# Substitutions in a nanobody against an intervening sequence protein from Candidatus Roizmanbacteria

Target, the intervening sequence protein or possibly one domain of it: MIRSFRDLEIYNVSFNLMIIIHKEVIKFPLIEKNDLISQMRRASKSIPVNIAEGWAKRVHEKEFKKHLGSALGSANEMEVHLETAKALNYLNKSMSDNLIIKYQRLGGKISNLIKRWKT

Starting nanobody: QVQLQESGGGLVQAGGSLRLSCAASGRSIYNLSSGWFRQAPGKEREFVATILGRYDFPYYTDSVKGRFTISRDNAKNTVYLQMNSLKPDDTAVYYCAASDRGRKLITSAEEADYWGQGTQVTVSS

This is the structural model for those sequences.
Amino acid sequence: MIRSFRDLEIYNVSFNLMIIIHKEVIKFPLIEKNDLISQMRRASKSIPVNIAEGWAKRVHEKEFKKHLGSALGSANEMEVHLETAKALNYLNKSMSDNLIIKYQRLGGKISNLIKRWKT
Amino acid sequence: QVQLQESGGGLVQAGGSLRLSCAASGRSIYNLSSGWFRQAPGKEREFVATILGRYDFPYYTDSVKGRFTISRDNAKNTVYLQMNSLKPDDTAVYYCAASDRGRKLITSAEEADYWGQGTQVTVSS
């Protein structure tokens, strides 16, 4: 039974991904502190935040879907950042590919919720 | 009150495989986050692998990615670590860990609420 945004799989997965990203970007070169590191920290936080905000507004179908759309956009943004980190050798190929797949799966789940939500 | 008991450790040649088991009692692993840590002599316990209780969401440290697989069997209340392509550097005491915060992965020792007593894994060249 879903009684809170904390019961949503997309929230819990995005939250744990955010924590993983914050731990991994510490390893990136200092030149990226105000660039790629900052962008990845912000985008990864945006996903669970938008899910939680949208949930509060879920009786208004368009408002919920608007926030879920923002979360989906941030998941796509994370895929690009992870491809960038891989191309620059900031993350090894195995770690990068695994995280990209996790964000792709998260995006699919968000997209499915957008399609299915009715009030 | 969660008790964790590891088994399946032993001596194996490099390139070999082992499967560690962690039997939990007291609470369902479905409601816990679970993980494996290891400690080589003179080193701190280090994160190896973790998994959420409710979701198929495993996570691994870099040095074991692609070689180790964490899984769980809720019916047996047991967490597993399948270790393939073992290297001498994998030699350590392996500890099962769990946390009451079942929605958050355990990626550091401070996040664990419960520990097993450990099982020795020795990989010879």
């Amino acid at each position: 039974m879903i009684r809170s945004f904390r019961d949503l799989e997309i929230y819990n997965v995005s939250f744990n991904l955010m924590i993983i990203i914050h731990k991994e970007v510490i390893k990136f070169p200092l030149i990226e502190k105000n660039d790629l590191i900052s962008q990845m920290r912000r985008a990864s936080k945006s996903i669970p935040v938008n899910i939680a905000e949208g949930w509060a507004k879920r009786v208004h179908e368009k408002e919920f879907k608007k926030h879920l759309g923002s979360a989906l956009g941030s998941a796509n943004e994370m895929e690009v950042h992870l491809e960038t980190a891989k191309a620059l050798n900031y993350l090894n190929k195995s770690m990068s590919d695994n995280l990209i797949i996790k964000y792709q799966r998260l995006g699919g789940k968000i997209s499915n919720l957008i399609k299915r939500w009715k009030t | 009150q969660v008790q964790l008991q590891e088994s399946g450790g032993g001596l194996v040649q490099a390139g070999g495989s082992l499967r560690l088991s962690c039997a939990a009692s007291g609470r369902s692993i479905y409601n816990l986050s679970s993980g494996w840590f290891r400690q080589a002599p003179g080193k701190e316990r280090e994160f190896v692998a973790t998994i959420l209780g409710r979701y198929d969401f495993p996570y691994y440290t870099d040095s074991v990615k692609g070689r180790f697989t964490i899984s769980r069997d809720n019916a047996k209340n047991t967490v597993y670590l399948q270790m393939n392509s073992l290297k001498p550097d994998d030699t350590a005491v392996y500890y099962c860990a769990a946390s009451d915060r079942g929605r958050k992965l355990i990626t550091s020792a401070e996040e664990a609420d419960y520990w097993g007593q450990g099982t020795q894994v020795t990989v010879s060249s």

The site is mostly helical, spanning target Arg6 to Glu24 and a second stretch around Met95, Asn98 and Lys102. The nanobody meets it mainly through its CDR2 and CDR3 loops. Numbering is sequential along each chain, rather than by an antibody scheme.

All structures and binding effects here are model predictions, and experiments might show otherwise. Each round makes substitutions in the baseline, the best nanobody so far, and is compared with it.

## Round 1: Thr for Tyr55, Asp for Thr107

The nanobody takes threonine in place of Tyr55 and aspartate in place of Thr107. Tyr55, in CDR2, rests against target Glu9 and Asn12 and hydrogen-bonds to the latter. Thr107, in CDR3, hydrogen-bonds to target Lys23.

Predicted binding falls far behind the baseline, and no reliable complex emerges. Threonine may be too short to cover the tyrosine's patch, but the two effects cannot be separated.

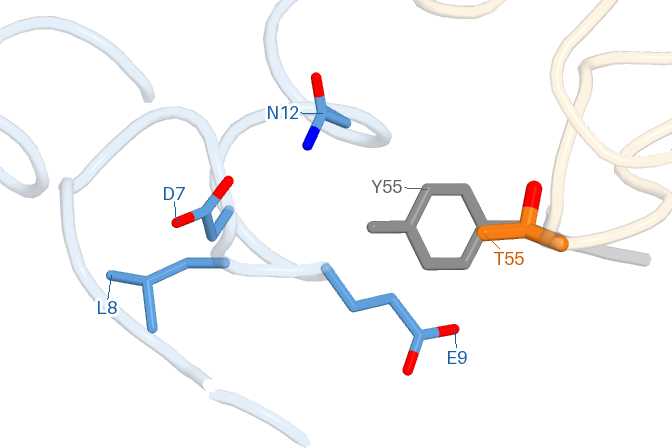
Threonine in place of Tyr55, overlaid on the baseline pose near target Glu9 and Asn12, with the old side chain gray, the new one orange and target residues blue. Dashes in these pictures mark polar contacts in a single prediction; the discussion ignores those that don't recur across predictions.

## Round 2: Ala for Pro58, Phe for Tyr59, Asn for Arg103

CDR2 receives alanine in place of Pro58, whose backbone hydrogen-bonds to target Lys102, and phenylalanine in place of Tyr59, which lies against target Ile20 and Met95 and hydrogen-bonds to Glu24. CDR3 receives asparagine in place of Arg103, which contacts target Arg6 and Asn12, forms a salt bridge with Asp7 and makes a backbone hydrogen bond to Asn16.

The modelled interaction gains strength, and this variant becomes the baseline. Ala58 keeps its backbone bond, Phe59 keeps the packing without the Glu24 bond, and Asn103 retains only the Asn16 bond. Nanobody Glu111 gains a salt bridge with target Lys23. Phenylalanine plausibly suits its nonpolar neighbors, though no single substitution can take the credit.

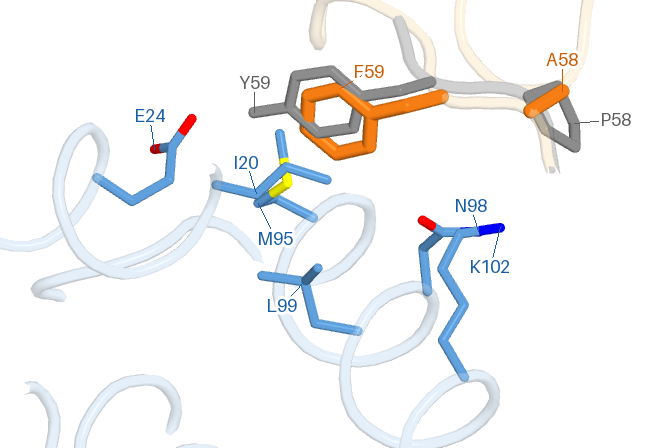
Phenylalanine in place of Tyr59 and alanine in place of Pro58, with target Ile20, Met95 and Lys102.

## Round 3: Tyr for Leu52, Pro for Ser108

This round puts tyrosine in place of CDR2 Leu52, which grazes target Asn16, and proline in place of CDR3 Ser108, which grazes target Lys23.

The predicted interaction is greatly weakened, and the model cannot place the nanobody with confidence. Such light contacts do not explain the loss, although a bulky ring or a rigid proline could distort a loop.

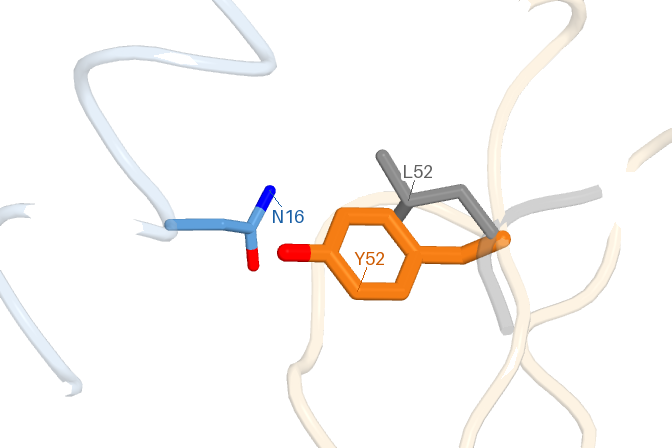
Tyrosine in place of Leu52, overlaid on the baseline pose beside target Asn16.

## Round 4: Ser for Tyr55, Thr for Asn103, Glu for Lys104

The variant has serine in place of Tyr55, threonine in place of Asn103 and glutamate in place of Lys104. Besides its Glu9 and Asn12 contacts, baseline Tyr55 hydrogen-bonds to the backbone of target Asp7. In CDR3, the Asn103 backbone bonds to target Asn16, which Lys104 brushes.

With these applied, binding is expected to weaken sharply, and the pose is uncertain. Removal of the ring at 55 is a possible cause, confounded by the CDR3 changes.

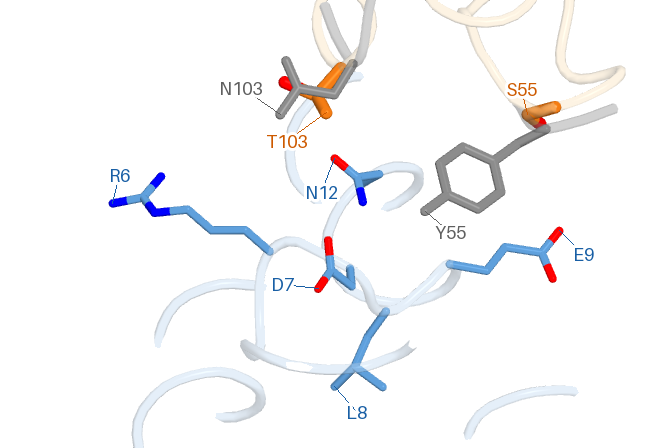
Serine in place of Tyr55 and threonine in place of Asn103, overlaid on the baseline pose near target Asp7, Glu9 and Asn12.

## Round 5: Ser for Tyr55, Phe for Lys104, Asp for Thr107

Serine in place of Tyr55 now accompanies phenylalanine in place of Lys104 and aspartate in place of Thr107. The original residues meet the target's Asp7, Glu9 and Asn12 patch, Asn16 and Lys23, respectively.

The computed call is a large loss, without a dependable pose. Aspartate could in principle pair with target Lys23, but any benefit from it or the phenylalanine is hidden in this combination.

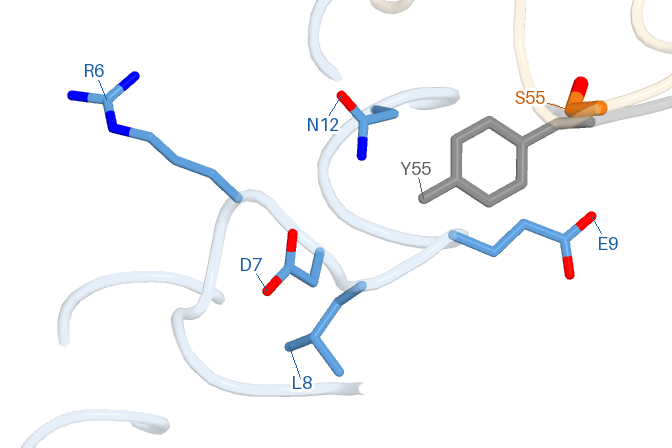
Serine in place of Tyr55, overlaid on the baseline pose near target Asp7, Glu9 and Asn12.

## Round 6: Gly for Ser108

The sole substitution is glycine in place of Ser108, which only skims target Lys23.

This nanobody is predicted to engage the target about as tightly as the baseline, which stays. Gly108 makes no lasting contact, suggesting that the serine side chain contributes little.

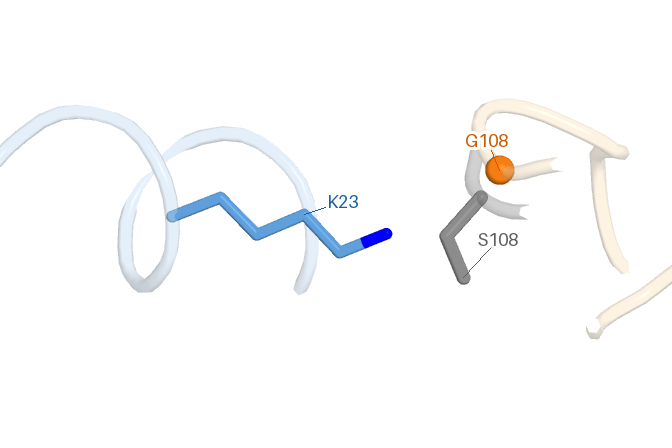
Glycine in place of Ser108, beside target Lys23.

## Round 7: Phe for Leu52, Lys for Arg54, Glu for Tyr55

CDR2 takes phenylalanine in place of Leu52, lysine in place of Arg54 and glutamate in place of Tyr55. Leu52 lightly touches target Asn16, Arg54 forms a salt bridge with target Asp7, and Tyr55 meets target Asp7, Glu9 and Asn12.

Modelled binding trails the baseline by a wide margin, with no trustworthy pose. Lysine preserves the positive charge, but glutamate would bring a negative one near target Asp7 and Glu9, so repulsion may contribute.

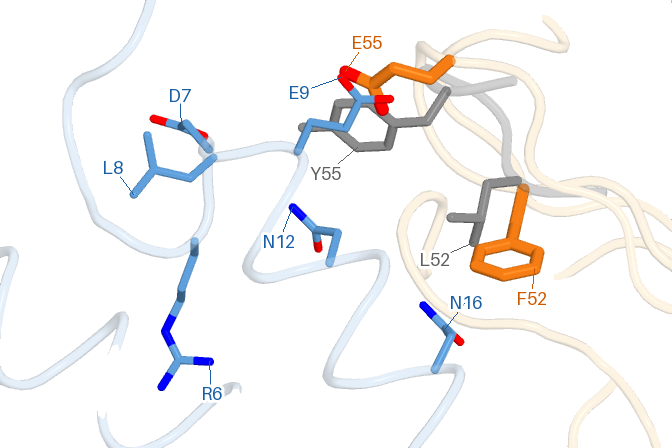
Glutamate in place of Tyr55 and phenylalanine in place of Leu52, overlaid on the baseline pose near target Glu9, Asn12 and Asn16.

## Round 8: Asp for Tyr55, Asn for Leu105

This variant pairs aspartate in place of Tyr55, at the same Glu9 and Asn12 patch, with asparagine in place of CDR3 Leu105. The leucine lies against target Asn16 and bonds to it through the backbone.

The predicted interaction loses much of its strength, and no pose is convincing. Both substitutions trade packing surface for a small polar group, and either could be responsible.

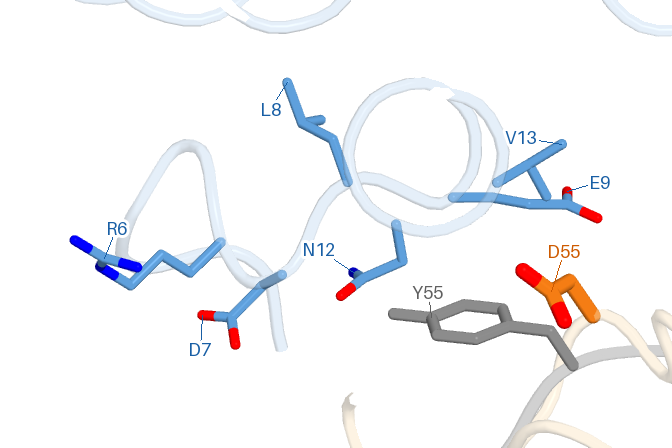
Aspartate in place of Tyr55, overlaid on the baseline pose near target Asp7, Glu9 and Asn12.

## Round 9: Ser for Tyr30, Trp for Tyr55

The nanobody receives serine in place of Tyr30, a CDR1 residue with no stable target contact, and tryptophan in place of Tyr55, which packs and hydrogen-bonds around target Asp7, Glu9 and Asn12.

The modelled interaction is strengthened, and both substitutions enter the baseline. Trp55 lies against target Glu9 and Asn12 without the tyrosine's hydrogen bonds, while Ser30 makes no steady contact. Broad aromatic packing therefore seems to matter more than those bonds, although an indirect effect of Ser30 remains possible.

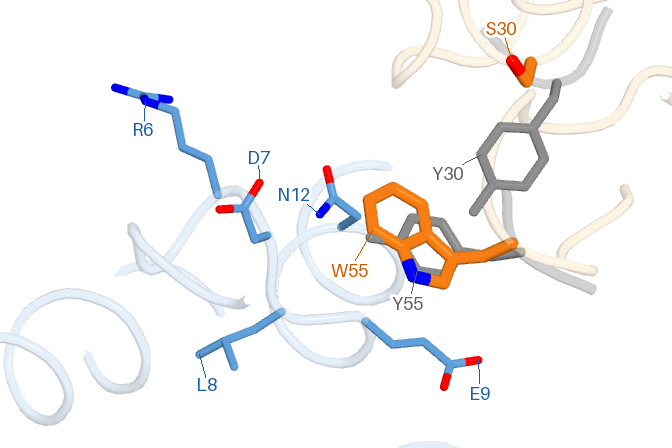
Tryptophan in place of Tyr55 and serine in place of Tyr30, with target Glu9 and Asn12.

## Round 10: Gly for Arg101, Gly for Ser108

CDR3 takes glycine in place of Arg101, which has no persistent target contact, and glycine in place of Ser108, at the edge of target Lys23.

Predicted binding persists essentially unchanged, and the baseline is kept. Neither glycine holds a target contact, so both original side chains appear dispensable.

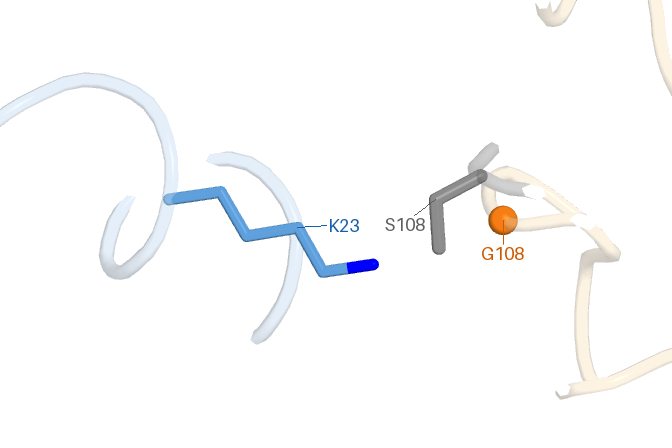
Glycine in place of Ser108, next to target Lys23.

## Round 11: Gly for Trp55

This round tests glycine in place of Trp55, whose ring covers target Glu9 and Asn12.

The predicted result is a large loss. Gly55 makes no stable contact, nanobody Arg54 loses its salt bridge with target Asp7, and nanobody Asp56 sits near the like-charged target Glu9. This isolated substitution suggests that the ring both supplies packing and positions the surrounding loop.

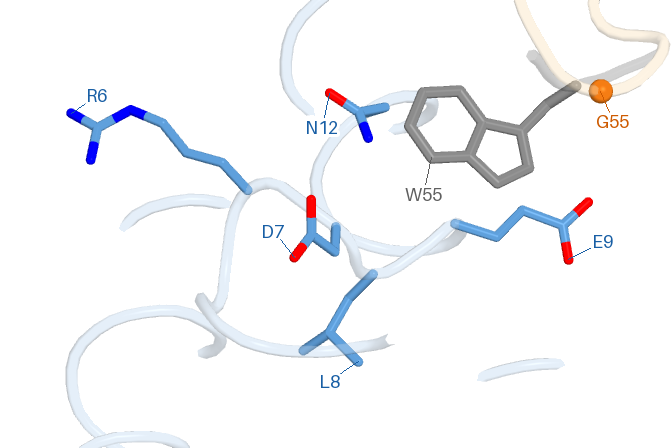
Glycine in place of Trp55, near target Asp7, Glu9 and Asn12.

## Round 12: Ile for Leu52, Tyr for Phe57, Phe for Glu111

The substitutions are isoleucine in place of Leu52, tyrosine in place of Phe57 and phenylalanine in place of Glu111. Leu52 brushes target Asn16, CDR2 Phe57 nestles against target Val13, Asn16, Leu17 and Lys102, and CDR3 Glu111 pairs with target Lys23.

This nanobody is expected to engage the target far less tightly than the baseline, and its placement is unresolved. A hydroxyl may fit poorly beside target Val13 and Leu17, and phenylalanine cannot form the salt bridge, but neither effect is isolated.

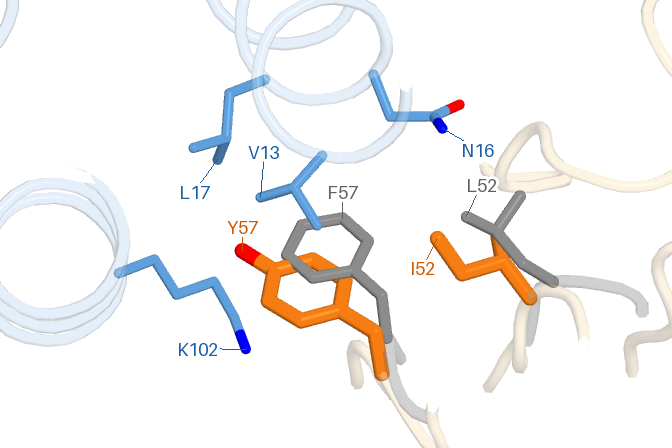
Tyrosine in place of Phe57 and isoleucine in place of Leu52, with target Val13, Asn16, Leu17 and Lys102.

## Round 13: Gln for Trp55, Ser for Leu105, Asp for Thr107

The variant carries glutamine in place of Trp55, serine in place of Leu105 and aspartate in place of Thr107. The outgoing residues contact target Glu9 and Asn12, Asn16, and Lys23, respectively.

Computed binding drops far below the baseline, with no credible pose. Glutamine is uncharged but lacks a flat ring, and serine has little of leucine's surface, so lost packing is a plausible contributor.

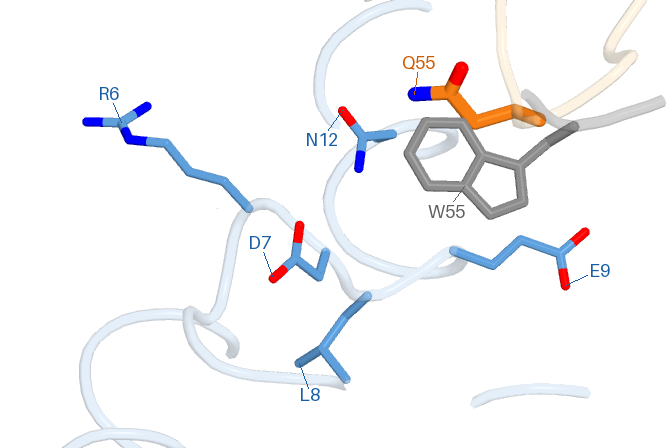
Glutamine in place of Trp55, overlaid on the baseline pose near target Glu9 and Asn12.

## Round 14: Asp for Asn31, Gly for Ser108

Aspartate in place of CDR1 Asn31, which makes no regular target contact, joins glycine in place of Ser108, which grazes target Lys23.

The modelled interaction keeps roughly its strength, and the baseline stands. Neither new residue engages the target steadily, which probably explains the tolerance.

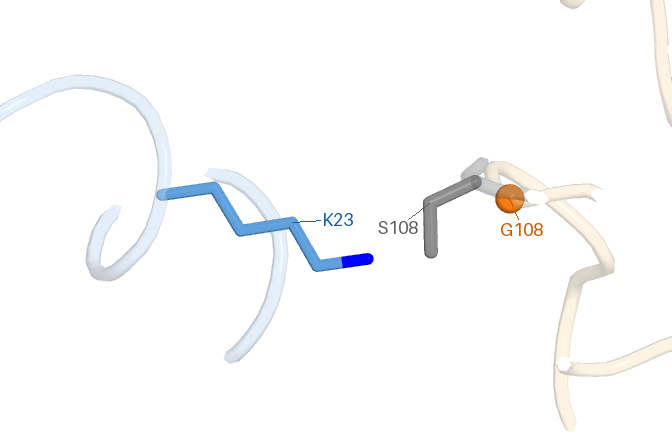
Glycine in place of Ser108, shown with target Lys23.

## Round 15: Val for Ala58, Leu for Phe59

CDR2 receives valine in place of Ala58, whose backbone bonds to target Lys102, and leucine in place of Phe59, which spans target Ile20 and Met95.

The predicted interaction is weakened, leaving the baseline in place. Val58 preserves the backbone bond, but Leu59 reaches only target Ile20. The lost Met95 contact suggests that a ring spans this patch better, although the branched valine may also cost something.

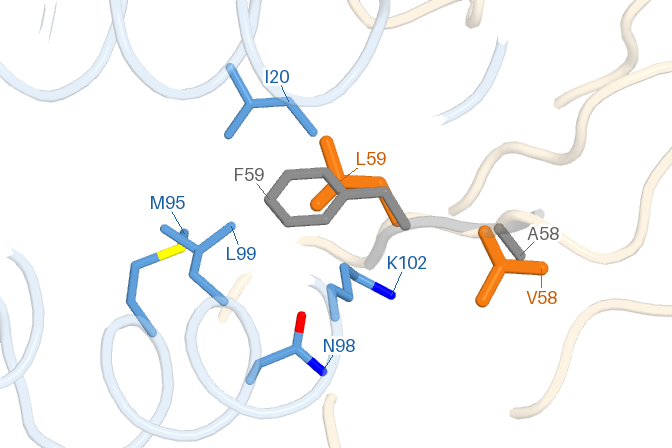
Leucine in place of Phe59 and valine in place of Ala58, with target Ile20, Met95 and Lys102.

## Round 16: Asp for Trp55, Tyr for Phe57, Gln for Thr107

This round combines aspartate in place of Trp55, tyrosine in place of Phe57 and glutamine in place of Thr107. Trp55 covers target Glu9 and Asn12, Phe57 meets target Val13, Asn16, Leu17 and Lys102, and Thr107 bonds to target Lys23.

Binding is expected to weaken greatly, and the model settles on no reliable pose. Losing the ring at 55 could suffice, as round 11 suggests, so little is learned about the other substitutions.

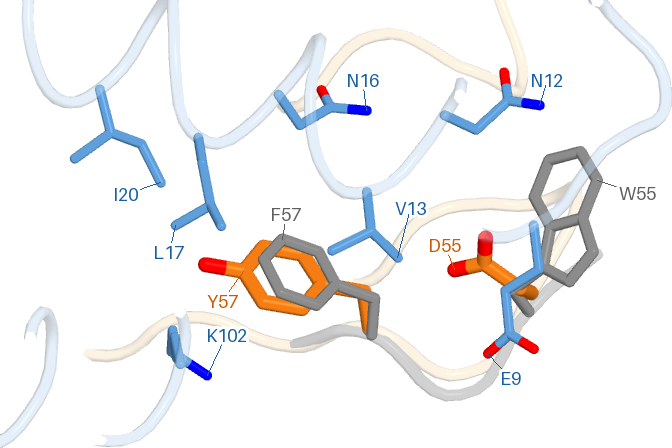
Tyrosine in place of Phe57 and aspartate in place of Trp55, overlaid on the baseline pose near target Glu9, Asn12, Val13 and Leu17.

## Round 17: Leu for Arg54, Trp for Phe57, Thr for Asn103

The nanobody takes leucine in place of Arg54, tryptophan in place of Phe57 and threonine in place of Asn103. Arg54 pairs with target Asp7, Phe57 occupies the patch around target Val13 and Leu17, and the Asn103 backbone bonds to target Asn16.

The computed call is a heavy loss, with the pose in doubt. Leucine cannot make the salt bridge and tryptophan may crowd its patch, but the cause is not isolated.

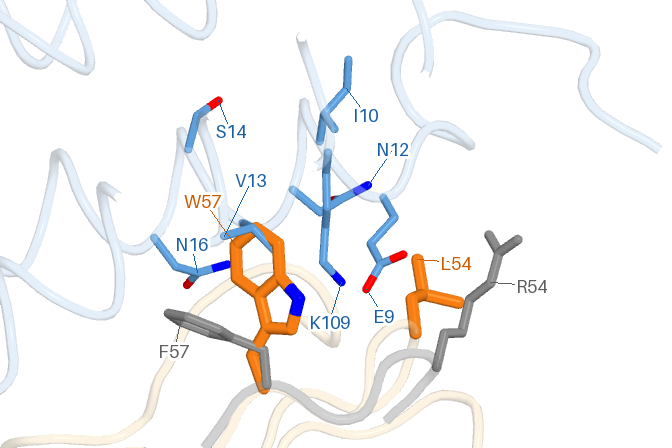
Tryptophan in place of Phe57 and leucine in place of Arg54, overlaid on the baseline pose near target Glu9, Val13 and Asn16.

## Round 18: Tyr for Lys104

The only substitution is tyrosine in place of Lys104, which in the current baseline lies against target Phe15.

This nanobody is predicted to engage the target more tightly and becomes the baseline. Tyr104 also rests on Phe15, and nanobody Asn103 gains packing against target Asn12. A ring likely complements Phe15 better than a flexible, charged chain. The phenylalanine tried here in round 5 came with loss of the ring at 55, which could have masked a benefit.

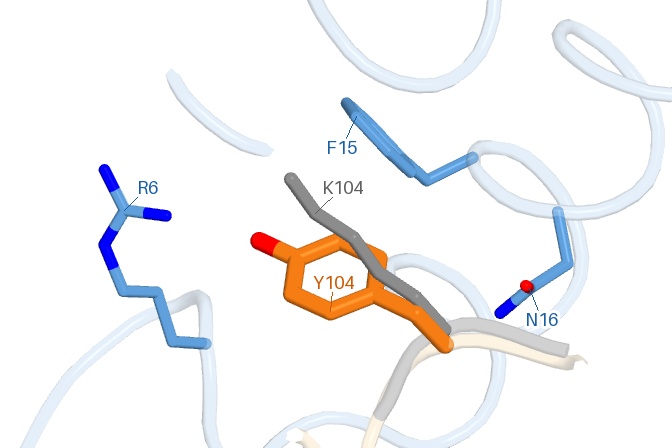
Tyrosine in place of Lys104, with target Arg6, Phe15 and Asn16.

## The final design

The round 18 variant is the best overall, with a confidently modelled interface and predicted binding far better than at the start. It carries forward Ser30, Trp55, Ala58, Phe59, Asn103 and Tyr104.

Final nanobody: QVQLQESGGGLVQAGGSLRLSCAASGRSISNLSSGWFRQAPGKEREFVATILGRWDFAFYTDSVKGRFTISRDNAKNTVYLQMNSLKPDDTAVYYCAASDRGNYLITSAEEADYWGQGTQVTVSS

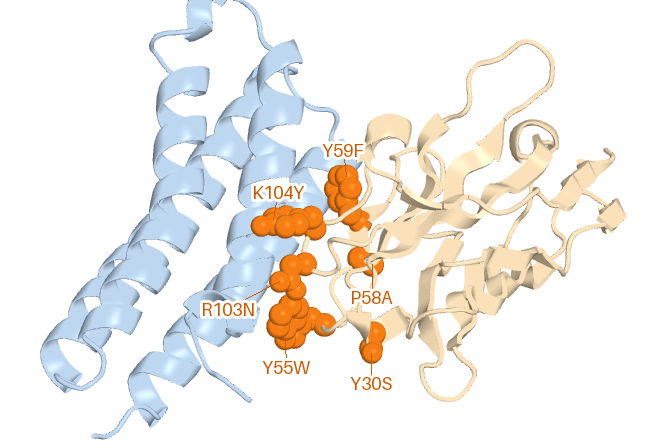
The final complex, with the target pale blue, the nanobody pale orange and side chains that differ from the start as orange spheres.

## What the target wants from a binder

The predictions favor aromatic side chains along this helical surface: tryptophan at nanobody position 55 against target Glu9 and Asn12, phenylalanine at 57 against target Val13, Leu17 and Lys102, phenylalanine at 59 across target Ile20 and Met95, and tyrosine at 104 on target Phe15. Single substitutions directly support only positions 55 and 104.

Polar contacts surround these rings. Nanobody Arg54 pairs with target Asp7, while Thr107 and Glu111 hold target Lys23. The nanobody backbone bonds to target Lys102 at position 58 and to target Asn16 at 103 and 105, where leucine adds packing. In the framework, Asp62 hydrogen-bonds to target Asn92, Ser94 and the Met95 backbone, and Lys65 lies against target Asn98.

Above all, the predictions disfavor a small or nonaromatic residue at 55. Changes at nanobody positions 52, 54, 57, 105, 107 and 111 also accompany large predicted losses, though always in combination. Aspartate at 31 and glycine at 101 or 108 appear tolerated but offer no predicted gain.